Mutations in an antibody Fv modelled against acylphosphatase-2

An aspartate on a helix of acylphosphatase-2, from the melanogaster group of fruit flies, marked this site: the antibody's CDR-H2 loop gathered around it in the starting model. All structures and binding outcomes here were computed, and none was measured.

Target sequence: MGIPDIRLLVTLDFEVYGHVQGLNLTKDTRDRCTKAGITGWVKNSKQGTIVGKMQGPKEEVDKLIAWLSSEGSPGCQIDRCDVRNVGNLSRLDYKDFAIRF

Starting Fv: VH: DVQLQESGPSLVKPSQTLSLTCSVTGDPNLLKSWSWIRKFPGNRLEYMGYVLPFLLARYNPSLKSRISITRDTSKNQYYLDLNSVTTEDTATYYCANFKLAYWGQGTLVTVSA VL: DIVLTQSPATLSVTPGNSVSLSCRASQSIKKNLHWYQQKSHESPRLLIKYADELVSGIPSRFRGRGRGTRFRLSINSVETEDFGMYFCQQSKNGQFTFGGGTKLEIK

Computed backbone of the complex, before any changes:
């Protein structure tokens, strides 16, 4: 990187499988995303997964996906983190990162 | 269902670069973190590293100076490059998903003069 | 670096008898220990995840247990299809390592 000023912004949808609900994963995801400048949302699904959307700087989104794919919050046992609808953005579609119900 | 298939040369000369491709089918809209693993003669398995959805990679420290794992999202392909190989790099090479639940069939690469 | 030590290196058993394979970690990995089977000319097959969770489609004669640094894989009433290599693998902090394997062979 020798080019100043413009960060690549990306968007993706995610779904985390395993023993992942009831362990503060949605809260920890919101907190981590907020600190990283990632916007979007996360929620518990009726199927027992957590699902959401992330938008933000490419490297920060990769770090979030790495965490969701490996350990998650204390007590989580992650089976996999599915990612879809990946794309580039010129600007963020959300103002913050929120937990949805 | 996800299916993984390794491809590349079966014979590589010492000092050359070993280059392999992992082709992923069955889930074309899912971008996942993908892993490379190898099995040496004598049944020892070694985790080599993985690549994240946006090209950030993590490598086994023992390979860090020689390894590159990359991908082409438009082709659903993942690549392993291992530089400066020696006969000690002779192994069966596998690609797998990040959590190592789904593995390719493996491809034997022999490094020999 | 987390080292996994598997014992024994080779285990000979008559079909119908039960066996137990050991995996020891050099430091606590909590329950981040997974078991694989690999038969000749096949890819590794995940049997047990997170120390004791049987993977869907794996026969119930396989059972995992343990936490921390000591883990075991048990096979009740070994069948002829069970012979092959068994590996443990740890996943703590996303840095994966494998044990050296146990060869299960017919007596």
């Amino acid at each position: 990187m020798g080019i100043p000023d413009i960060r690549l912004l990306v968007t993706l949808d995610f779904e985390v499988y395993g023993h992942v609900q009831g362990l503060n994963l949605t809260k920890d995801t919101r907190d981590r995303c907020t600190k990283a400048g990632i916007t979007g949302w996360v929620k518990n699904s009726k199927q027992g997964t957590i699902v959401g959307k992330m938008q933000g700087p490419k490297e920060e989104v990769d770090k979030l996906i790495a965490w969701l794919s490996s350990e998650g919050s204390p007590g989580c046992q992650i089976d996999r983190c599915d990612v879809r609808n990946v794309g580039n953005l010129s600007r963020l579609d959300y103002k913050d990162f929120a937990i949805r119900f | 269902d996800v299916q993984l298939q390794e491809s590349g040369p079966s014979l590589v000369k010492p000092s050359q670069t070993l280059s392999l491709t992992c082709s992923v089918t069955g889930d074309p809209n899912l971008l996942k973190s993908w892993s490379w693993i190898r099995k040496f003669p004598g049944n020892r398995l070694e985790y080599m590293g993985y690549v994240l959805p946006f090209l950030l990679a993590r490598y086994n420290p023992s390979l860090k100076s020689r390894i590159s794992i990359t991908r082409d999202t438009s082709k659903n392909q993942y690549y392993l490059d291992l530089n400066s190989v020696t006969t000690e790099d002779t192994a069966t090479y596998y690609c797998a998903n990040f959590k190592l639940a789904y593995w390719g069939q493996g491809t034997l690469v022999t490094v020999s003069a | 670096d987390i080292v996994l030590t598997q014992s024994p290196a080779t285990l000979s058993v008559t079909p119908g008898n039960s066996v137990s394979l050991s995996c020891r970690a050099s430091q606590s990995i909590k329950k981040n220990l997974h078991w694989y089977q690999q038969k000749s000319h096949e890819s590794p097959r995940l049997l047990i995840k997170y120390a004791d969770e049987l993977v869907s489609g794996i026969p119930s004669r396989f059972r995992g247990r343990g936490r921390g640094t000591r883990f075991r894989l048990s096979i009740n009433s070994v069948e002829t299809e069970d012979f092959g290599m068994y590996f443990c693998q740890q996943s703590k902090n996303g840095q994966f390592t494998f044990g050296g394997g146990t060869k299960l062979e017919i007596k």

Residues were numbered sequentially along each chain, not by an antibody scheme. The aspartate, target D62, lay on the helix running through K58 to S70. Beside it, CDR-H1 and the light chain met a target strand running from Q77 to R84. Each mutant was compared with the parent, meaning the best design up to that point.

The first mutant combined heavy-chain N29→W and K99→L with light-chain K49→Y. N29 had grazed target V83 and R84, K99 had hydrogen-bonded to the target S70 backbone, and K49 had formed a salt bridge with target D79. The result was a far worse predicted binder. No reliable complex emerged, possibly because neither replacement could reproduce the polar bonds of the lysines.

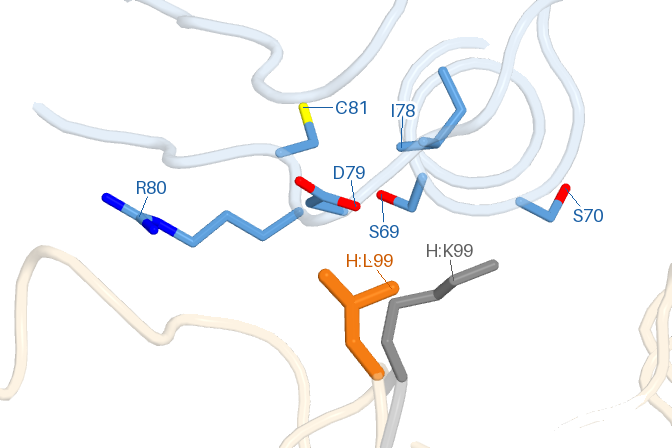
Heavy-chain K99→L overlaid on the parent's pose near target S70 and D79, with the old side chain gray, the new one orange and target residues blue. In every panel, a dashed line is a polar contact in that particular model; some don't hold up in repeat predictions, and the text doesn't count them.

The next mutant carried heavy-chain L31→S, F54→S and Y102→I. L31 had bonded backbone to backbone with target V83 and touched V86, while Y102 had no steady contact. F54 had lain among target V10, L12, K58, V61, D62 and V86. Predicted affinity fell sharply, and the Fv could not be placed with confidence. Small, polar serines probably left this largely hydrophobic patch uncovered.

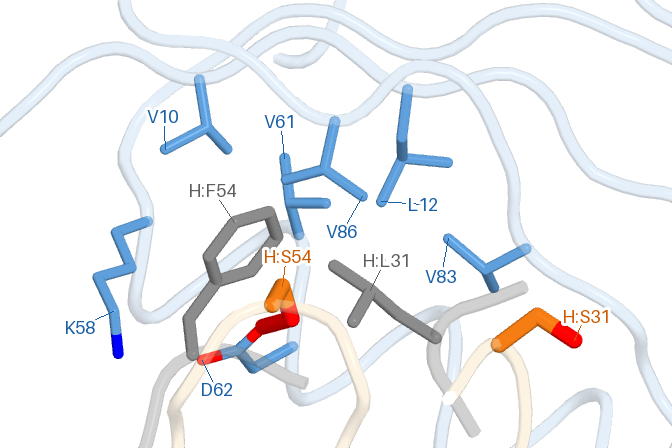
Heavy-chain F54→S and L31→S beside target V10, L12, V61, V83 and V86.

Heavy-chain L31→Y and L56→K altered the partner of target V83 and a CDR-H2 leucine that rested on target D62 and bonded to it through its backbone. Placed in the parent, they shifted modelled binding very unfavorably. Y31 touched V83 and V86 without the backbone bond, K56 only brushed D62 and K63, and heavy-chain L30 lost target D82 and R84. Both backbone attachments had loosened, which a positive charge near D62 apparently could not offset.

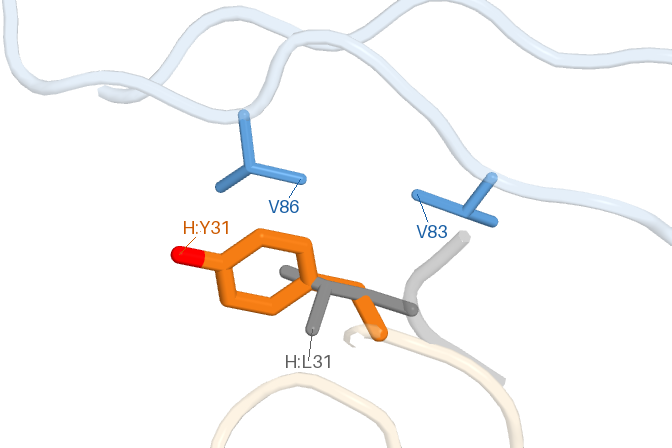
Heavy-chain L31→Y beside target V83 and V86.

Heavy-chain L30→F was paired with light-chain Y50→R. L30 had leaned on target D82 and R84, and Y50 had covered target Q77 and I78 while hydrogen-bonding to the I78 backbone. The mutant was predicted to be much less able to bind and had no dependable pose. Arginine may have been a poor substitute for a flat ring against the strand, although the bulkier F30 could also have been responsible.

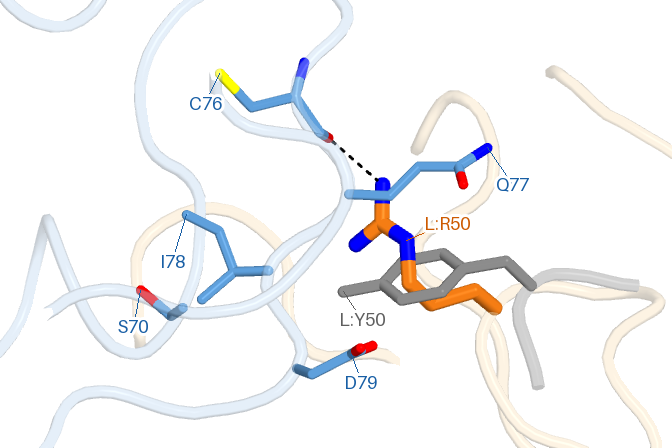
Light-chain Y50→R near target Q77, I78 and D79.

Heavy-chain F54→L shortened the residue in the hydrophobic patch, and light-chain D52→S changed one with no steady target contact. The prediction classed this mutant as affinity-reducing. L54 kept target K58, V61, D62 and V86 but no longer reached V10 or L12, and heavy-chain L30 lost target D82. Heavy-chain K99 gained contacts with target S69 and I78, which seemingly did not make up for the shallower fit.

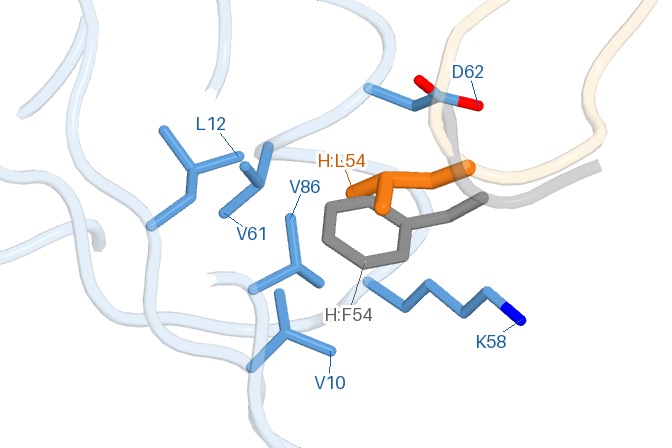
Heavy-chain F54→L among target V10, L12, K58, V61, D62 and V86.

Heavy-chain L56→I, at the contact with target D62, came with light-chain N93→Q, at a marginal contact with target E71. Together they made a worse binder in the model. I56 kept the backbone bond to D62 and added target E59, while Q93 held no steady contact. These small differences did not explain the decline.

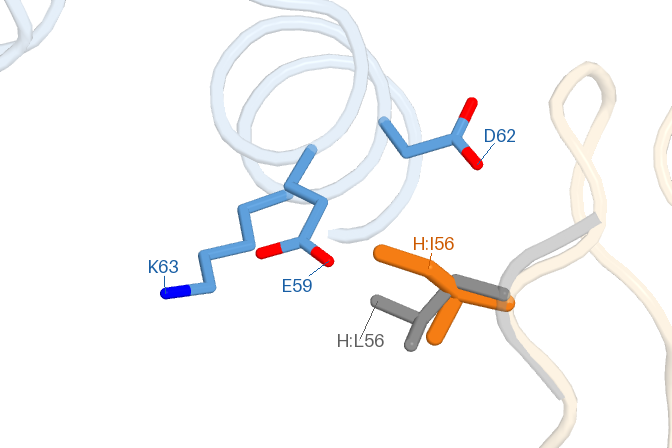
Heavy-chain L56→I beside target E59, D62 and K63.

Heavy-chain L30→N and light-chain K49→N replaced the leucine against target D82 and R84 and the lysine paired with target D79. Predicted affinity went down. N30 retained only R84, and N49 scarcely reached D79. Short, neutral asparagine probably supplied neither the leucine's nonpolar surface nor the lysine's reach and charge.

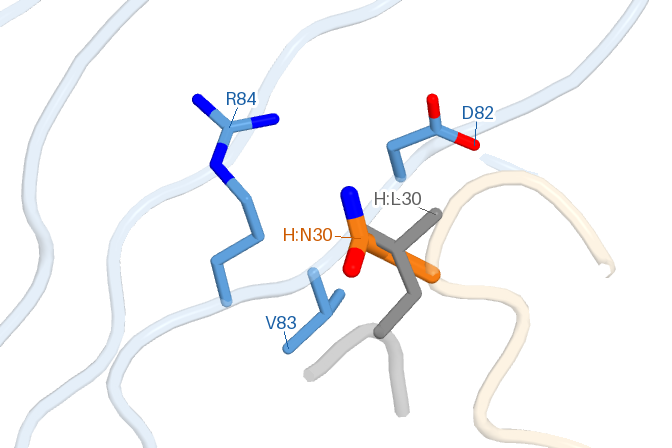
Heavy-chain L30→N beside target D82, V83 and R84.

Heavy-chain L31→R, K32→R and S33→P rewrote a stretch of CDR-H1. L31 had held target V83 and V86, whereas K32 had only skimmed target C81 and D82, and S33 target I65. The mutations shifted computed binding favorably, and this mutant became the parent.

R31 kept the backbone bond and lay against both valines. R32 formed a salt bridge with D82, despite sitting near the like charge of target R80, and P33 settled against I65. In CDR-H2, L55 gained target K58 and a backbone bond to D62, and L56 gained K63. The salt bridge and a stiffer loop were plausible causes, but no mutation was tested alone.

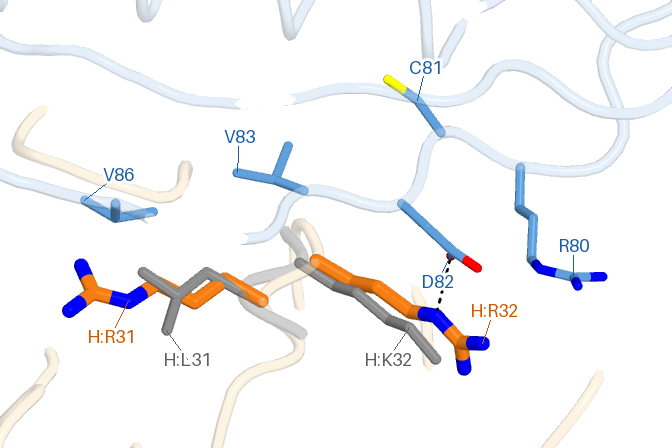
Heavy-chain L31→R and K32→R beside target R80, D82, V83 and V86.

Heavy-chain F54→Y and L55→Q were combined with light-chain N93→P. F54 had filled the hydrophobic patch, L55 had met target K58 and D62, and N93 had grazed target E71. The mutant was expected to be far less able to bind, and its placement was uncertain. A tyrosine hydroxyl may have been unwelcome in the patch, though the other mutations could have contributed.

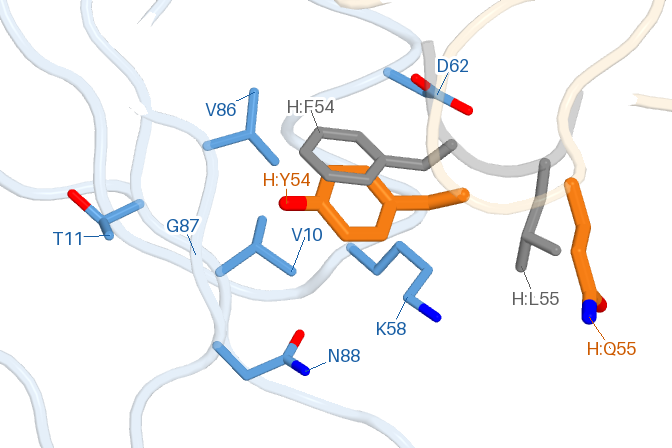
Heavy-chain F54→Y and L55→Q overlaid on the parent's pose near target V10, K58, D62 and V86.

Heavy-chain L30→F, L52→Y and F98→P changed residues that had touched, respectively, target D82 and R84, D62 and A66, and S69 and S70. The predicted effect was strongly affinity-reducing. The Fv shifted, with Y52 reaching target I65, V83 and the C81 backbone, while F30 and P98 made no steady contact. Despite new backbone bonds from heavy-chain K99, P53 lost target I65 and F54 lost V10 and L12. The larger residue at heavy-chain 52 may have pushed CDR-H2 out of place.

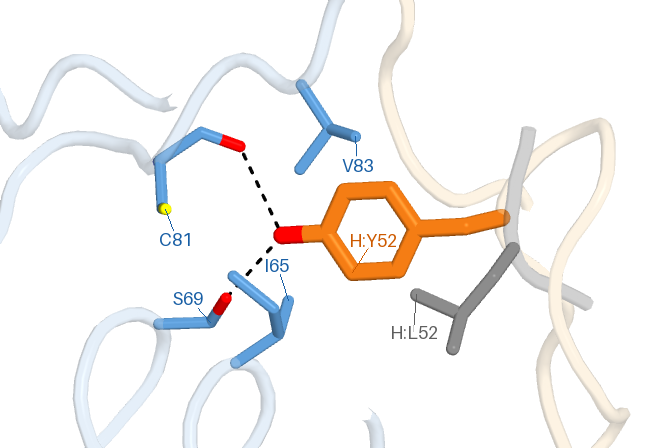
Heavy-chain L52→Y near target I65, S69, C81 and V83, with the parent overlaid on the mutant's pose.

Heavy-chain P33→T and F54→S, with light-chain Y50→V, replaced the partners of target I65, the hydrophobic patch, and target Q77 and I78. The model indicated a far worse binder and gave no trustworthy pose. Losing aromatic rings at separate parts of the interface probably removed too much buried surface.

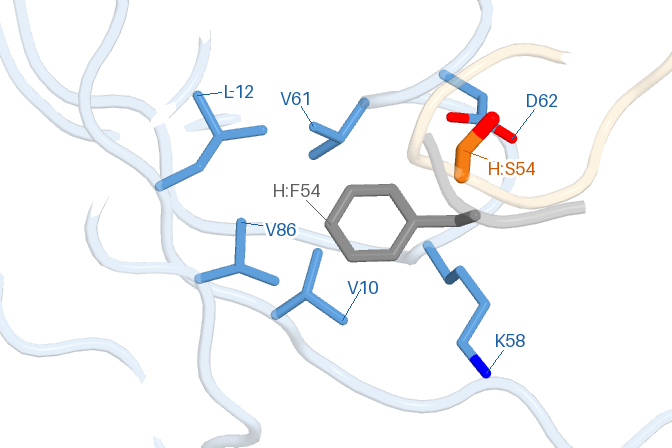
Heavy-chain F54→S overlaid on the parent's pose near target V10, L12, V61 and V86.

Heavy-chain R31→V, F54→Y and L56→Y altered the contacts with target V83 and V86, the hydrophobic patch, and target D62 and K63. Predicted affinity declined. V31 preserved the backbone bond to V83, and Y56 added a hydrogen bond to target E59. Y54, however, kept only V86 and a backbone bond to K58, and heavy-chain L55 lost its bond to D62. This again suggested that the patch accommodated a hydroxyl poorly.

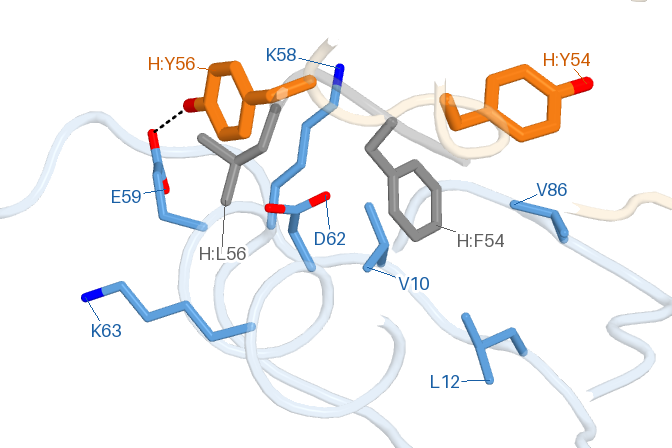
Heavy-chain F54→Y and L56→Y near target K58, E59, D62 and V86.

Heavy-chain L52→D, F98→P and K99→I replaced the leucine on target D62 and A66 and the CDR-H3 residues at target S69 and S70. In the parent, they shifted predicted binding steeply downward, leaving no well-defined complex. An aspartate would be expected to repel D62, and the CDR-H3 mutations removed both a ring and a hydrogen-bonding amine.

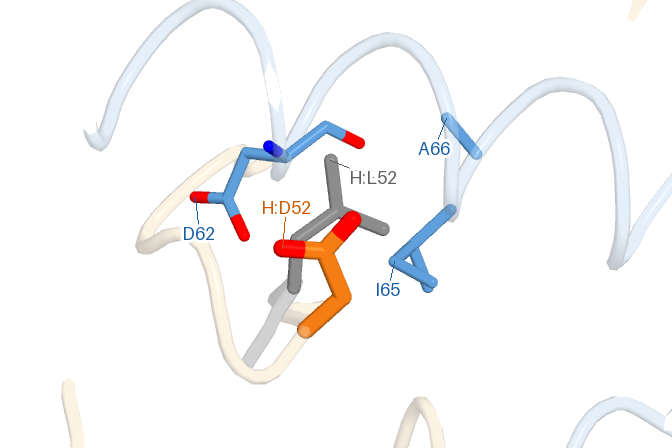
Heavy-chain L52→D overlaid on the parent's pose near target D62, I65 and A66.

Heavy-chain L52→H, again at target D62 and A66, was paired with light-chain N93→Y, near target E71. The mutant was predicted to be much less able to bind, with no convincing pose. Since N93 had made little contact, histidine was the likelier cause. The results with tyrosine, aspartate and histidine were all consistent with a snug, nonpolar space at heavy-chain 52.

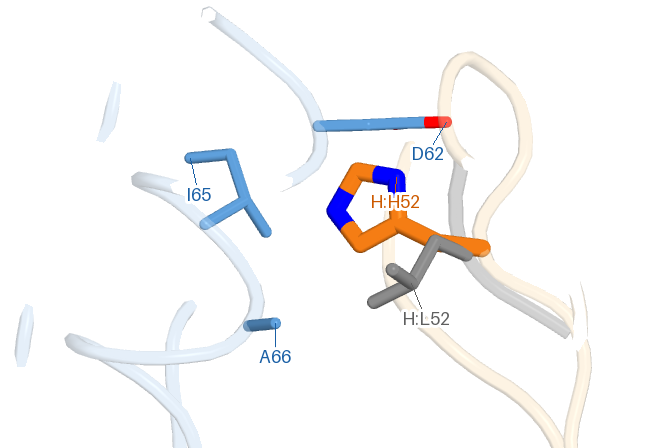
Heavy-chain L52→H overlaid on the parent's pose near target D62, I65 and A66.

Heavy-chain L55→G removed a side chain that touched target K58, and heavy-chain R58→Y changed one with no steady target contact. The prediction classed the pair as strongly affinity-enhancing, and this mutant became the parent. G55 kept the backbone bond to target D62, while Y58 made no steady contact either. Heavy-chain R32 gained closer contact with target D82, and P53 reached target V83. Glycine may have eased the CDR-H2 turn, but the contacts accounted for little of so large a gain, and the mutations were not separated.

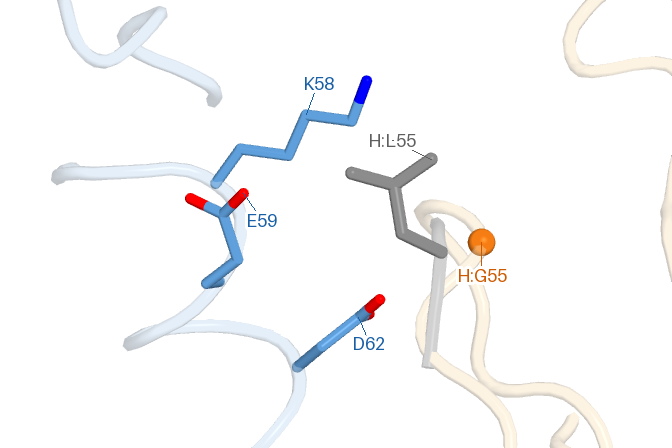
Heavy-chain L55→G beside target K58, E59 and D62.

Heavy-chain L30→I and F54→L made conservative changes against target D82 and R84 and in the hydrophobic patch. The model showed essentially no change in binding, and the parent was retained. I30 kept both contacts. L54 missed target V10 but this time reached L12 and I65, while heavy-chain P33 lost I65 and R32 eased away from D82. How well leucine filled the patch apparently depended on the accompanying residues.

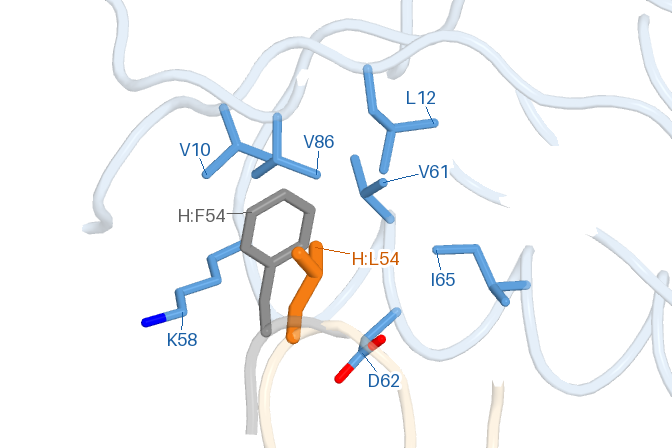
Heavy-chain F54→L among target V10, L12, V61, I65 and V86.

Heavy-chain R31→K, L56→F and F98→W changed the partners of target V83 and V86, D62 and K63, and S69 and S70. Predicted affinity dropped sharply. W98 kept its contacts, and F56 traded K63 for K58 and E59, but K31 lost the backbone bond to V83. Heavy-chain L30 left the strand, heavy-chain D27 lost a salt bridge with target R84, and light-chain E53 approached the like-charged target D79. Release of CDR-H1 from the strand was the likeliest explanation.

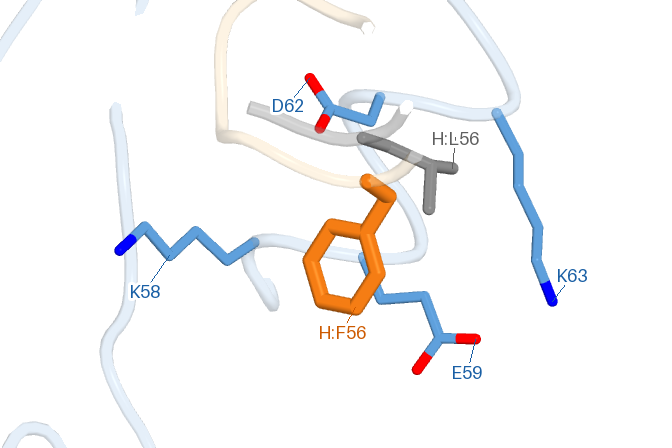
Heavy-chain L56→F beside target K58, E59, D62 and K63.

The best design overall carried heavy-chain L31→R, K32→R, S33→P, L55→G and R58→Y, with the light chain unchanged. Its interface was modelled with confidence, and it was predicted to bind far better than the starting Fv.

Final Fv: VH: DVQLQESGPSLVKPSQTLSLTCSVTGDPNLRRPWSWIRKFPGNRLEYMGYVLPFGLAYYNPSLKSRISITRDTSKNQYYLDLNSVTTEDTATYYCANFKLAYWGQGTLVTVSA VL: DIVLTQSPATLSVTPGNSVSLSCRASQSIKKNLHWYQQKSHESPRLLIKYADELVSGIPSRFRGRGRGTRFRLSINSVETEDFGMYFCQQSKNGQFTFGGGTKLEIK

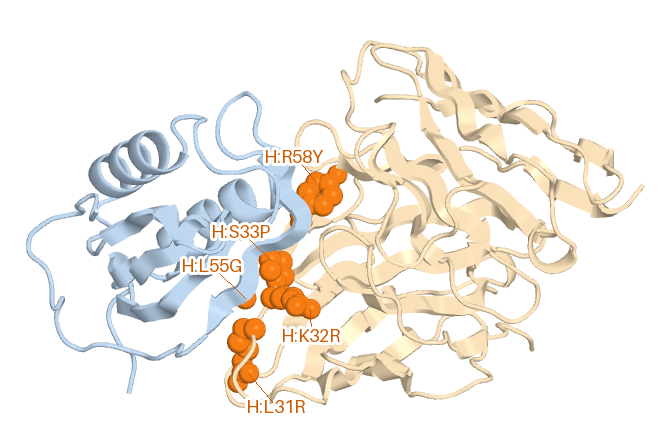
The final complex, with the target pale blue, the Fv pale orange and side chains that differ from the start shown as orange spheres.

The predictions favored a binder that held both the helix and the neighboring strand. On the helix side, this meant backbone bonds from heavy-chain 54 to 56 to target D62, with leucines at 52 and 56 and glycine at 55, the last tested only alongside Y58. The patch around target V10, L12, V61 and V86 suited phenylalanine at heavy-chain 54, with leucine tolerated in one setting. Heavy-chain P33 and P53 covered target I65, while aromatic F98 and hydrogen-bonding K99 held the region of S69 and S70.

Along the strand, the favored designs kept the backbone bond from heavy-chain 31 to target V83, with an aliphatic residue at 30. They matched charges through heavy-chain R32 with target D82, heavy-chain D27 with target R84, and light-chain K49 with target D79, and retained light-chain Y50 against target I78. The predictions disfavored serine or tyrosine at heavy-chain 54, polar or bulky residues at 52, phenylalanine at 30, and changes that detached CDR-H1 from the strand. Because every mutant combined mutations, these preferences remained inferences.